The target is the PRC-barrel domain-containing protein of Pseudohalioglobus lutimaris.

Target sequence: MYLMKKQQPVVTSITRARFPQKRKLLGLRGRQLGDVECCGIDLRSGEVKYIELTTPGQNIRIAWCRVGIDEPSGAFRLLGDAGYN

Starting antibody Fv, with the heavy and light chains each numbered sequentially: VH: EVQLQESGPSLVKPSQTLSLTCSVTGDSITSRVWSWIRKFPGNKLEYMGYIDPKGNTEYHPSLKSRISITRDTSKNQYYLQLNSVTTEDTATYYCARTDDGYWGQGTSVTVSS VL: DIVLTQSPATLSVTPGDSVSLSCRASQSVLFLIHWYQQKSHESPRLLIKYASQKLSGIPSRFSGSGSGTDFTLSINSVETEDFGMYFCQQVFSWPETFGGGTKLEIK

This is the structural model for those sequences.
Amino acid sequence: MYLMKKQQPVVTSITRARFPQKRKLLGLRGRQLGDVECCGIDLRSGEVKYIELTTPGQNIRIAWCRVGIDEPSGAFRLLGDAGYN
Amino acid sequence: EVQLQESGPSLVKPSQTLSLTCSVTGDSITSRVWSWIRKFPGNKLEYMGYIDPKGNTEYHPSLKSRISITRDTSKNQYYLQLNSVTTEDTATYYCARTDDGYWGQGTSVTVSS
Amino acid sequence: DIVLTQSPATLSVTPGDSVSLSCRASQSVLFLIHWYQQKSHESPRLLIKYASQKLSGIPSRFSGSGSGTDFTLSINSVETEDFGMYFCQQVFSWPETFGGGTKLEIK
Repeated sequence: MYLMKKQQPVVTSITRARFPQKRKLLGLRGRQLGDVECCGIDLRSGEVKYIELTTPGQNIRIAWCRVGIDEPSGAFRLLGDAGYN
Repeated sequence: EVQLQESGPSLVKPSQTLSLTCSVTGDSITSRVWSWIRKFPGNKLEYMGYIDPKGNTEYHPSLKSRISITRDTSKNQYYLQLNSVTTEDTATYYCARTDDGYWGQGTSVTVSS
Repeated sequence: DIVLTQSPATLSVTPGDSVSLSCRASQSVLFLIHWYQQKSHESPRLLIKYASQKLSGIPSRFSGSGSGTDFTLSINSVETEDFGMYFCQQVFSWPETFGGGTKLEIK
């Protein structure tokens, strides 16, 4: 089975990286929640694991699985209910 | 600045339609998202729904079958219609631009025989 | 729907006391909580957006904190004009929902 050889990610293998361009994260009704410049990448799998959201009040990590692309603008979009939007 | 004012009946009989008007001054109703929110006896608040700049609406799932939010851009007004009311719809109704905290004064509506 | 549970339901204090009001969400809402004050016969007044961002004109004695499921509104040295109801609202997922409120009253 092909999937049997996939290694599980190790926490220490996650590296903070910058996106080539800053993007907005959009919430409900297109609310601009902040800017995303950086992410966490699992170096072993090459998978993005989280994004870093910069807001006026605080910086927050958001799991990649909660993030979609707003096709018209190319911005990131926060998915509402987990995986169902 | 931006001001919102609710108007409409204070008493509605069960099974009738509740119709409210929000008159807006200080900004165009086509530039933002405009909402209806109600507060029940006992201080429970419910976000009933909104209308966006394009005229699209979104409604609370529990109200979807009987609520309508519309607007008249020439009058700078938007409206709430709630069909088939019961005594459980007794509440204070607010129009609001909640994203930046502009609310009307609220209008008390009683649903009673 | 996401349920917000506010505690305590009622908080009786003397002016000058410092207080904390709790809002707990039934699931994570990240930082997407707003706080409102509502006095008798008035409309809600937005105090804090996105857990910690005070709106212009809100006194420095108010502050907000928290993330995930647990959020706090703090009032340092309560003044007589602060008595009334306080509500939290989640703006993470539709339908947006409100907590049941905390009544801040004079002892």

All structures and effects on binding described here are computed predictions, untested by experiment.

Carrying asparagine in place of heavy Asp99 and tryptophan in place of light Tyr50, the binder is predicted to attach far less firmly. Asp99 forms salt bridges with target Arg29 and Arg31, and Tyr50 rests against target Leu33. The variant has no reliable pose, so lost charge and added bulk are both possible causes. The starting design remains the incumbent.

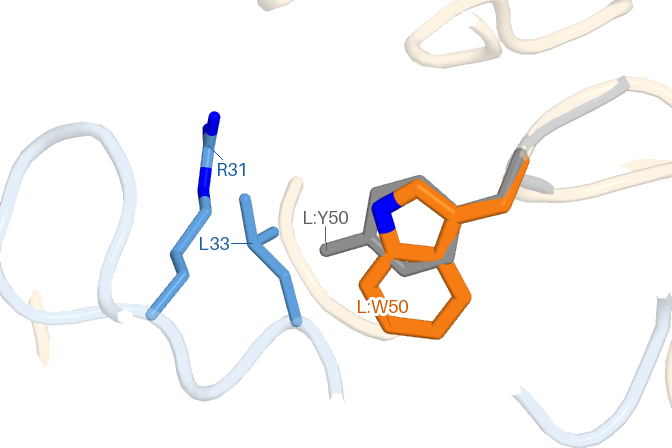
Tryptophan in place of light Tyr50, overlaid on the earlier pose near target Arg31 and Leu33, with the old side chain gray, the new one orange and target residues blue. The close-ups each come from a single predicted structure, whose polar contacts are dashed; a bond that most other predictions lack is treated as absent in the text.

The modeled effect of isoleucine in place of light Leu30 is favorable. Leucine lies against target Ile62 and Leu78; isoleucine keeps both and adds target Ile60, while light Phe92 gains contact with target Gly80. Branching closer to the backbone seems to fit this hydrophobic patch better, and the edit is kept.

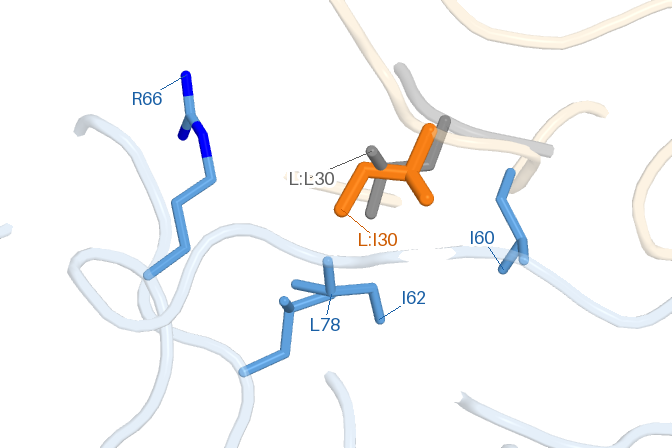
Isoleucine in place of light Leu30, with target Ile60, Ile62, Arg66 and Leu78.

Introducing proline in place of heavy Val33, glutamate in place of heavy Asp99 and asparagine in place of light Leu32 is expected to lower binding sharply. In the incumbent, Val33 touches target Arg29, Asp99 pairs with target Arg29 and Arg31, and Leu32 meets target Leu33. No dependable pose emerges to separate the effects of a constrained backbone, a longer acid and a polar group on a nonpolar contact. All three are dropped.

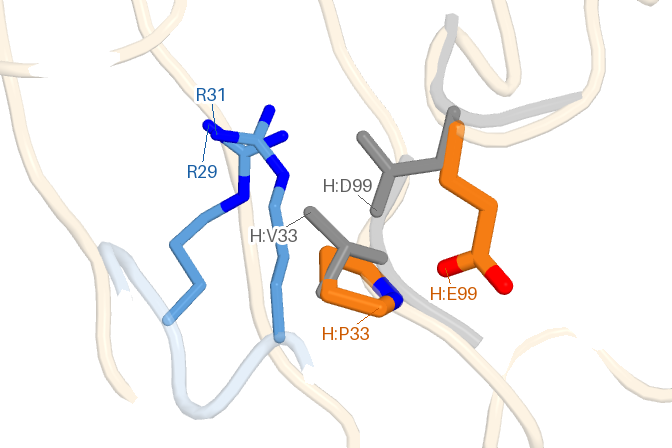
Glutamate in place of heavy Asp99 and proline in place of heavy Val33, overlaid on the earlier pose beside target Arg29 and Arg31.

Asparagine in place of light Ser52 likely leaves complex formation about the same. Both small polar side chains only graze target Gly57 and Gln58, so the incumbent keeps serine.

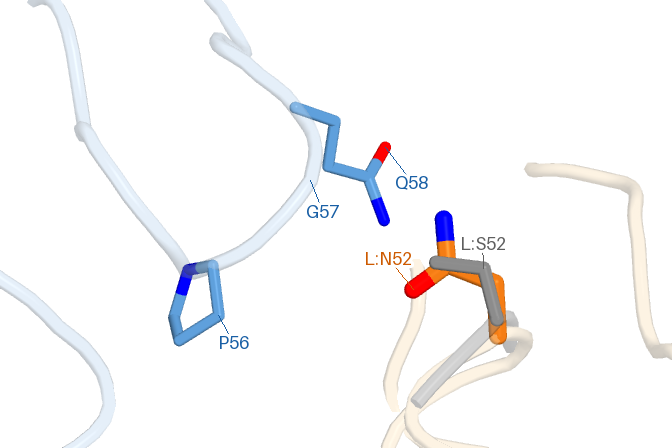
Asparagine in place of light Ser52, with target Pro56, Gly57 and Gln58.

With tryptophan in place of light Glu96, the binder is predicted to hold the target far less firmly. Glutamate contacts target Leu28 and bridges to target Arg29 and Arg31. The variant cannot be placed with confidence, plausibly because a large neutral ring removes the arginines' charge partner and crowds them. Glu96 stays.

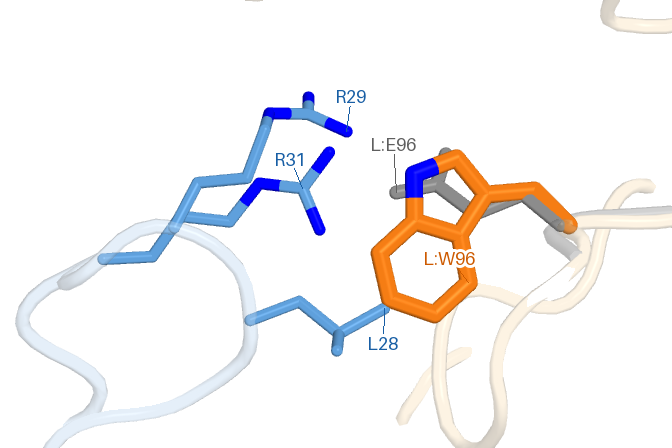
Tryptophan in place of light Glu96, overlaid on the earlier pose with target Leu28, Arg29 and Arg31.

The computed effect of phenylalanine in place of light Ser52 and leucine in place of light Phe92 is favorable. Phe52 leans on target Gln58, which serine only brushed, and Leu92 retains the old ring's contacts with target Leu78 and Gly80. Light Ile30 now reaches target Arg66, and light Leu32 reaches target Leu78, suggesting a closer fit. This step alone cannot divide the credit, and both edits enter the incumbent.

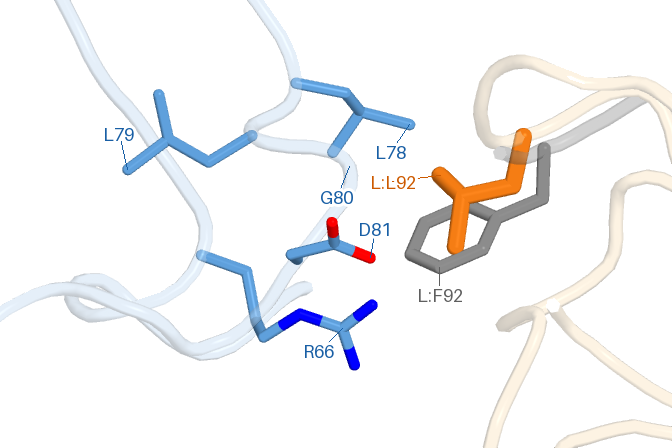
Leucine in place of light Phe92, with target Arg66, Leu78, Leu79, Gly80 and Asp81.

Introducing asparagine in place of light Phe52 is predicted to raise binding. The ring's contact with target Gln58 gives way to a hydrogen bond to the backbone of target Gly57, although light Trp94 loses its packing against target Leu28. Asn52 is carried forward. It made no difference alongside Phe92, and this design differs from that variant only by Leu92, so the leucine may let the amide settle against the target loop.

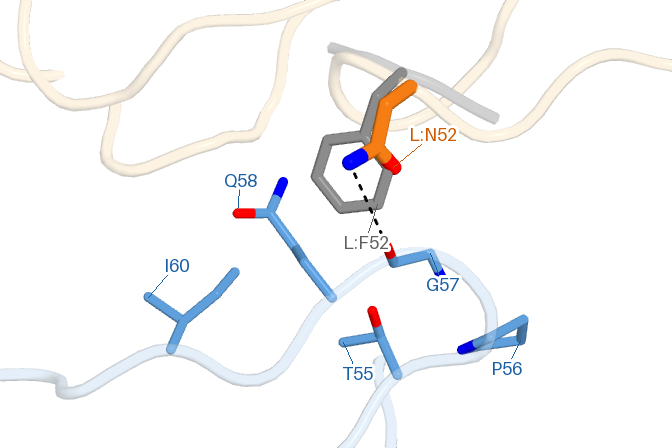
Asparagine in place of light Phe52, with target Thr55, Pro56, Gly57, Gln58 and Ile60.

Glycine in place of light Ser28, together with methionine in place of light Leu32, likely disfavors complex formation strongly. Ser28 scarcely reaches target Arg66, whereas Leu32 sits against target Leu33 and Leu78. The variant's pose is uncertain. Glycine may loosen the loop, or methionine may fit the leucines poorly; neither edit is kept.

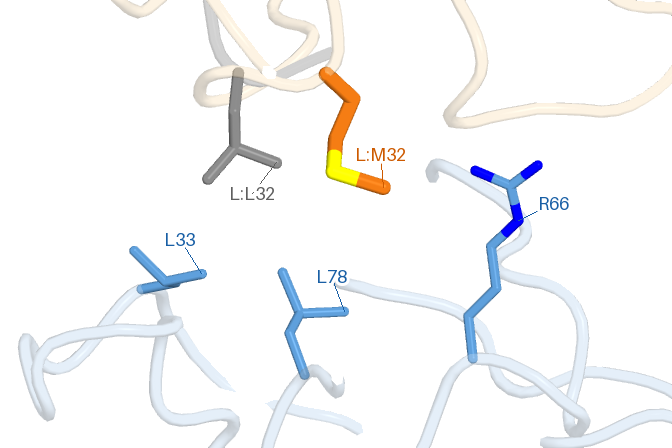
Methionine in place of light Leu32, with target Leu33, Arg66 and Leu78.

Carrying aspartate in place of heavy Thr98, the binder is expected to attach more firmly. Threonine has no stable target contact, while aspartate forms salt bridges with target Arg29 and Arg31. Heavy Asp99 gives up its bridge to Arg29, and light Val91 loses its backbone hydrogen bond to Arg31. An acid at 98 appears well enough placed to outweigh those losses, and it joins the incumbent.

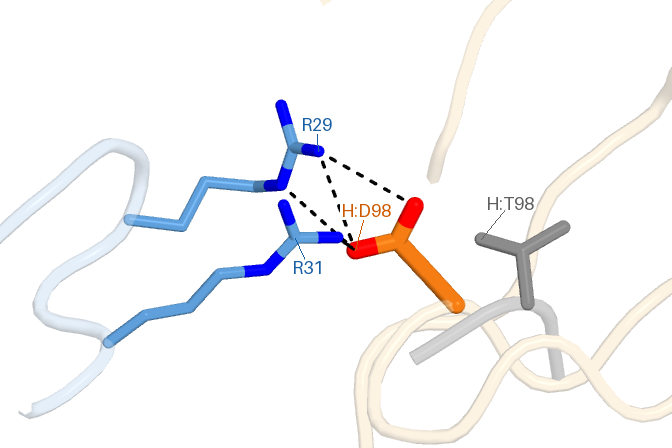
Aspartate in place of heavy Thr98, with target Arg29 and Arg31.

The predicted effect of aspartate in place of light Ile30, methionine in place of light Val91 and arginine in place of light Glu96 is severely detrimental. Ile30 contacts target Ile62, Arg66 and Leu78, Val91 skims target Leu28 and Arg31, and Glu96 pairs with target Arg29 and Arg31. No trustworthy pose results. An acid on the hydrophobic patch and a positive charge facing the arginines are both plausible liabilities, but no edit is isolated, and the incumbent stands.

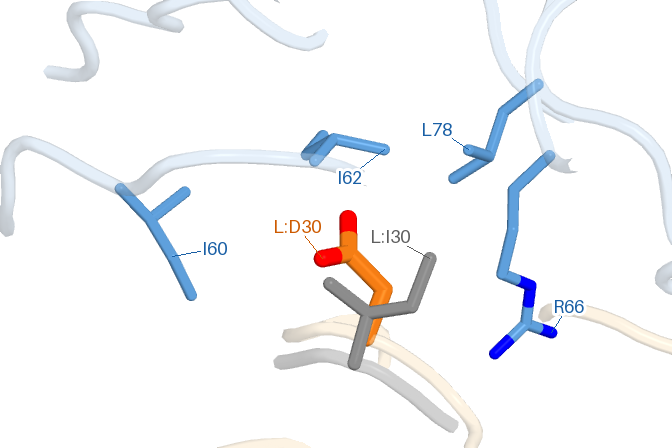
Aspartate in place of light Ile30, overlaid on the earlier pose with target Ile60, Ile62, Arg66 and Leu78.

Introducing serine in place of light Lys54 is expected to leave binding essentially intact. Neither side chain makes lasting contact with the target, and lysine stays.

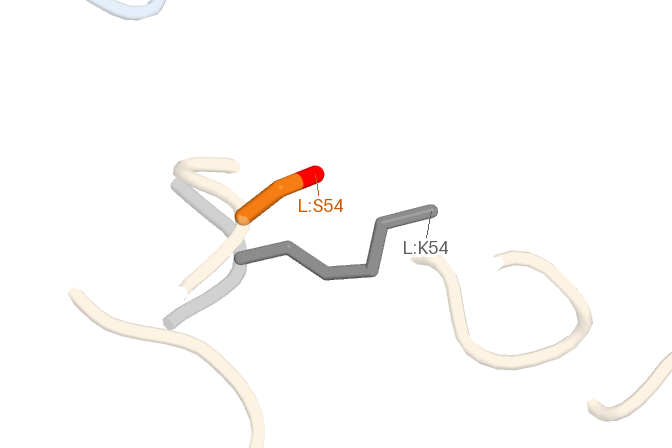
Serine in place of light Lys54, with no target residue close enough to be drawn.

Tyrosine in place of light Ile30, with glutamate in place of light Trp94, likely disfavors complex formation. Tyr30 keeps isoleucine's contacts with target Ile62, Arg66 and Leu78. Where tryptophan only skirts target Leu28 and Arg29, Glu94 lies against the first and forms a salt bridge with the second. However, light Leu32 loses target Leu78, perhaps because the larger ring disturbs the neighboring fit. The blame cannot be assigned, and both edits are discarded.

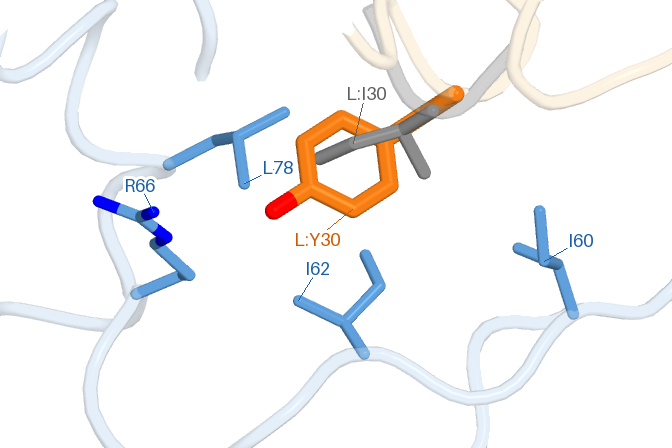
Tyrosine in place of light Ile30, with target Ile60, Ile62, Arg66 and Leu78.

With only tryptophan in place of light Tyr50, the binder is predicted to attach far less firmly. Tyrosine lies against target Leu33, and the variant has no credible pose. This edit from the first step is therefore damaging by itself in the present background, possibly because the double ring is too large for the site. Tyr50 stays.

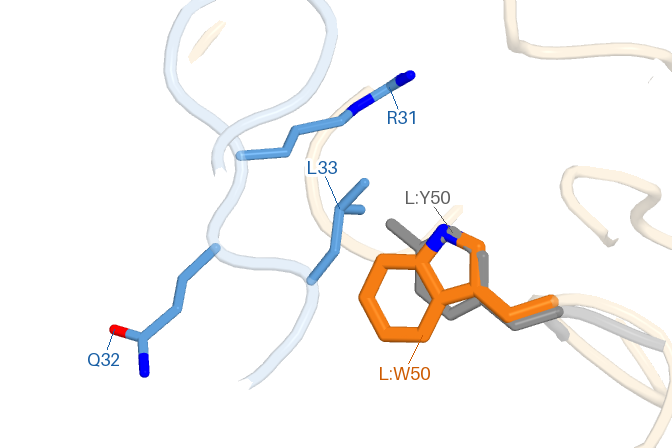
Tryptophan in place of light Tyr50, overlaid on the earlier pose with target Arg31, Gln32 and Leu33.

The modeled effect of tyrosine in place of heavy Val33, arginine in place of light Gln27 and threonine in place of light Val91 is favorable. Tyr33 contacts target Arg29 as valine did, and position 91 still only brushes target Leu28 and Arg31. Unlike glutamine, Arg27 engages the target, forming a salt bridge with Asp81, though it also approaches the like charge of target Arg66. That bridge is a plausible source of the gain but is not tested alone. All three edits are kept.

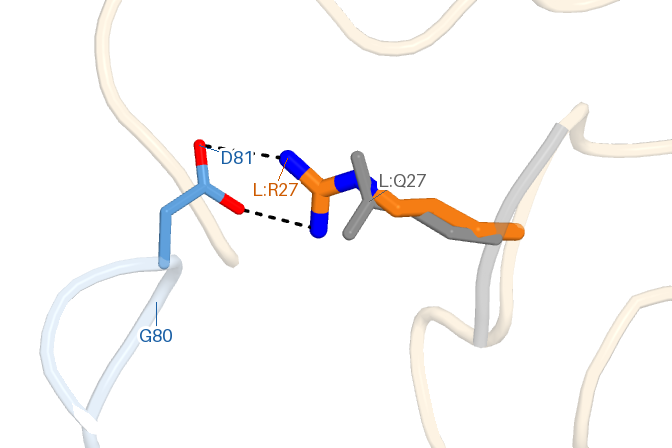
Arginine in place of light Gln27, with target Gly80 and Asp81.

Introducing glutamine in place of heavy Tyr50 is predicted to lower binding greatly. Both side chains lie against target Arg29. Heavy Asp98 loses a backbone hydrogen bond to target Arg31, and light Arg27 moves away from target Arg66. These changes hardly explain so large a drop; an aromatic face may support the arginine better than a flexible amide does. The incumbent is unchanged.

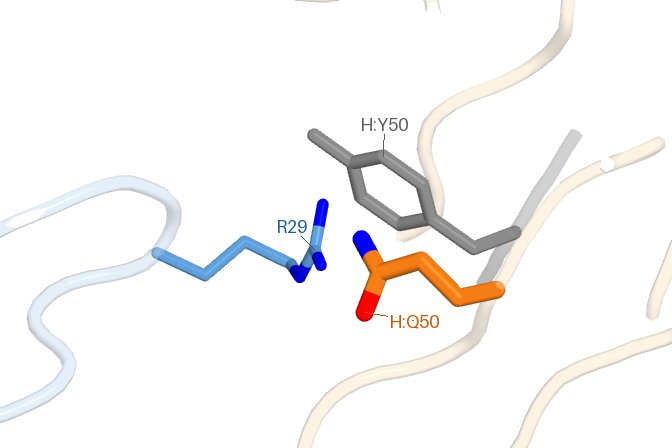
Glutamine in place of heavy Tyr50, with target Arg29.

Glutamate in place of heavy Tyr50 likely disfavors complex formation strongly. It trades the ring's packing for salt bridges with target Arg29 and Arg31, and the pose shifts. Heavy Asp52 gains a bridge to Arg29, and heavy Tyr33 gains contact with Arg31 and a hydrogen bond to the Arg29 backbone. Meanwhile heavy Asp98 loses its Arg29 bridge and its backbone bond to Arg31, and light Phe31 loses target Thr55. As with glutamine, the missing ring seems decisive, so tyrosine stays.

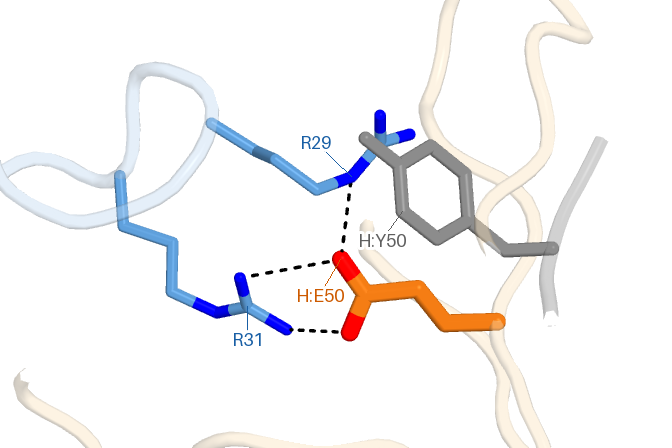
Glutamate in place of heavy Tyr50, with target Arg29 and Arg31.

Carrying serine in place of heavy Tyr33, the binder is expected to attach about as firmly. Serine hardly reaches target Arg29, but heavy Asp99 gains packing and a salt bridge with target Arg31, perhaps in compensation. Heavy Asp98 loses its backbone bond to Arg31 and light Arg27 leaves target Arg66, as with glutamine at heavy 50, so those changes alone seem to cost little. The incumbent keeps Tyr33, though its ring looks dispensable.

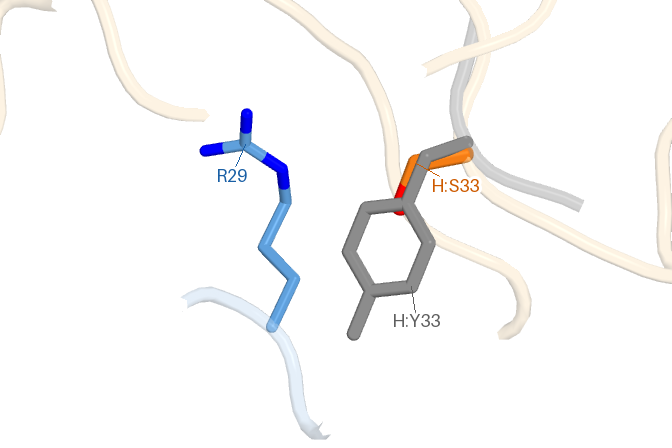
Serine in place of heavy Tyr33, with target Arg29.

The best design overall carries heavy Tyr33 and Asp98 with light Arg27, Ile30, Asn52, Thr91 and Leu92. It is predicted to bind far better than the start, through a confidently modeled interface.

Final sequence: VH: EVQLQESGPSLVKPSQTLSLTCSVTGDSITSRYWSWIRKFPGNKLEYMGYIDPKGNTEYHPSLKSRISITRDTSKNQYYLQLNSVTTEDTATYYCARDDDGYWGQGTSVTVSS VL: DIVLTQSPATLSVTPGDSVSLSCRASRSVIFLIHWYQQKSHESPRLLIKYANQKLSGIPSRFSGSGSGTDFTLSINSVETEDFGMYFCQQTLSWPETFGGGTKLEIK

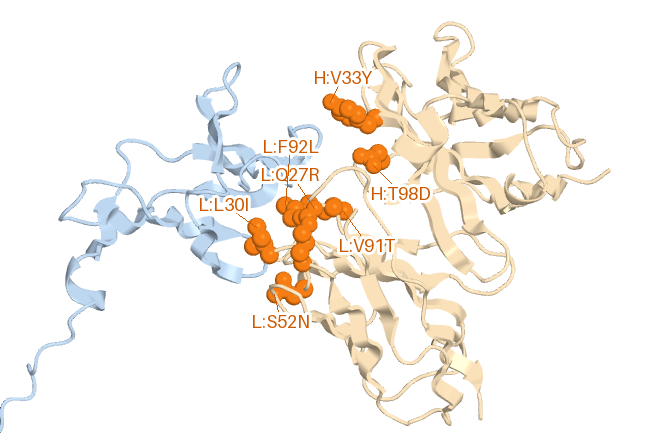
The final complex, with the target pale blue, the binder pale orange and side chains that differ from the start as orange spheres.

The predictions favor a binder that meets target Arg29 and Arg31 with acids at heavy 98 and light 96, and supports Arg29 with tyrosine at heavy 50. On the hydrophobic surface, they favor aliphatic light Ile30, Leu32 and Leu92 around target Leu78, with Ile30 also on Ile62, and light Tyr50 on target Leu33. Light Phe31, never varied, covers target Leu53, Thr55 and Ile60. At the edges, the best design sets light Asn52 against the backbone of target Gly57 and light Arg27 against target Asp81. Heavy 33 and light 54 tolerate serine.

The predictions argue most clearly against tryptophan at light 50 or 96 and against trading the heavy Tyr50 ring for an amide or an acid. Changes to light Leu32, and aspartate or tyrosine at light 30, fare poorly too, though only in combination with other edits. Extra salt bridges to the target's arginines do not ensure a predicted gain, especially when they come at the expense of packing.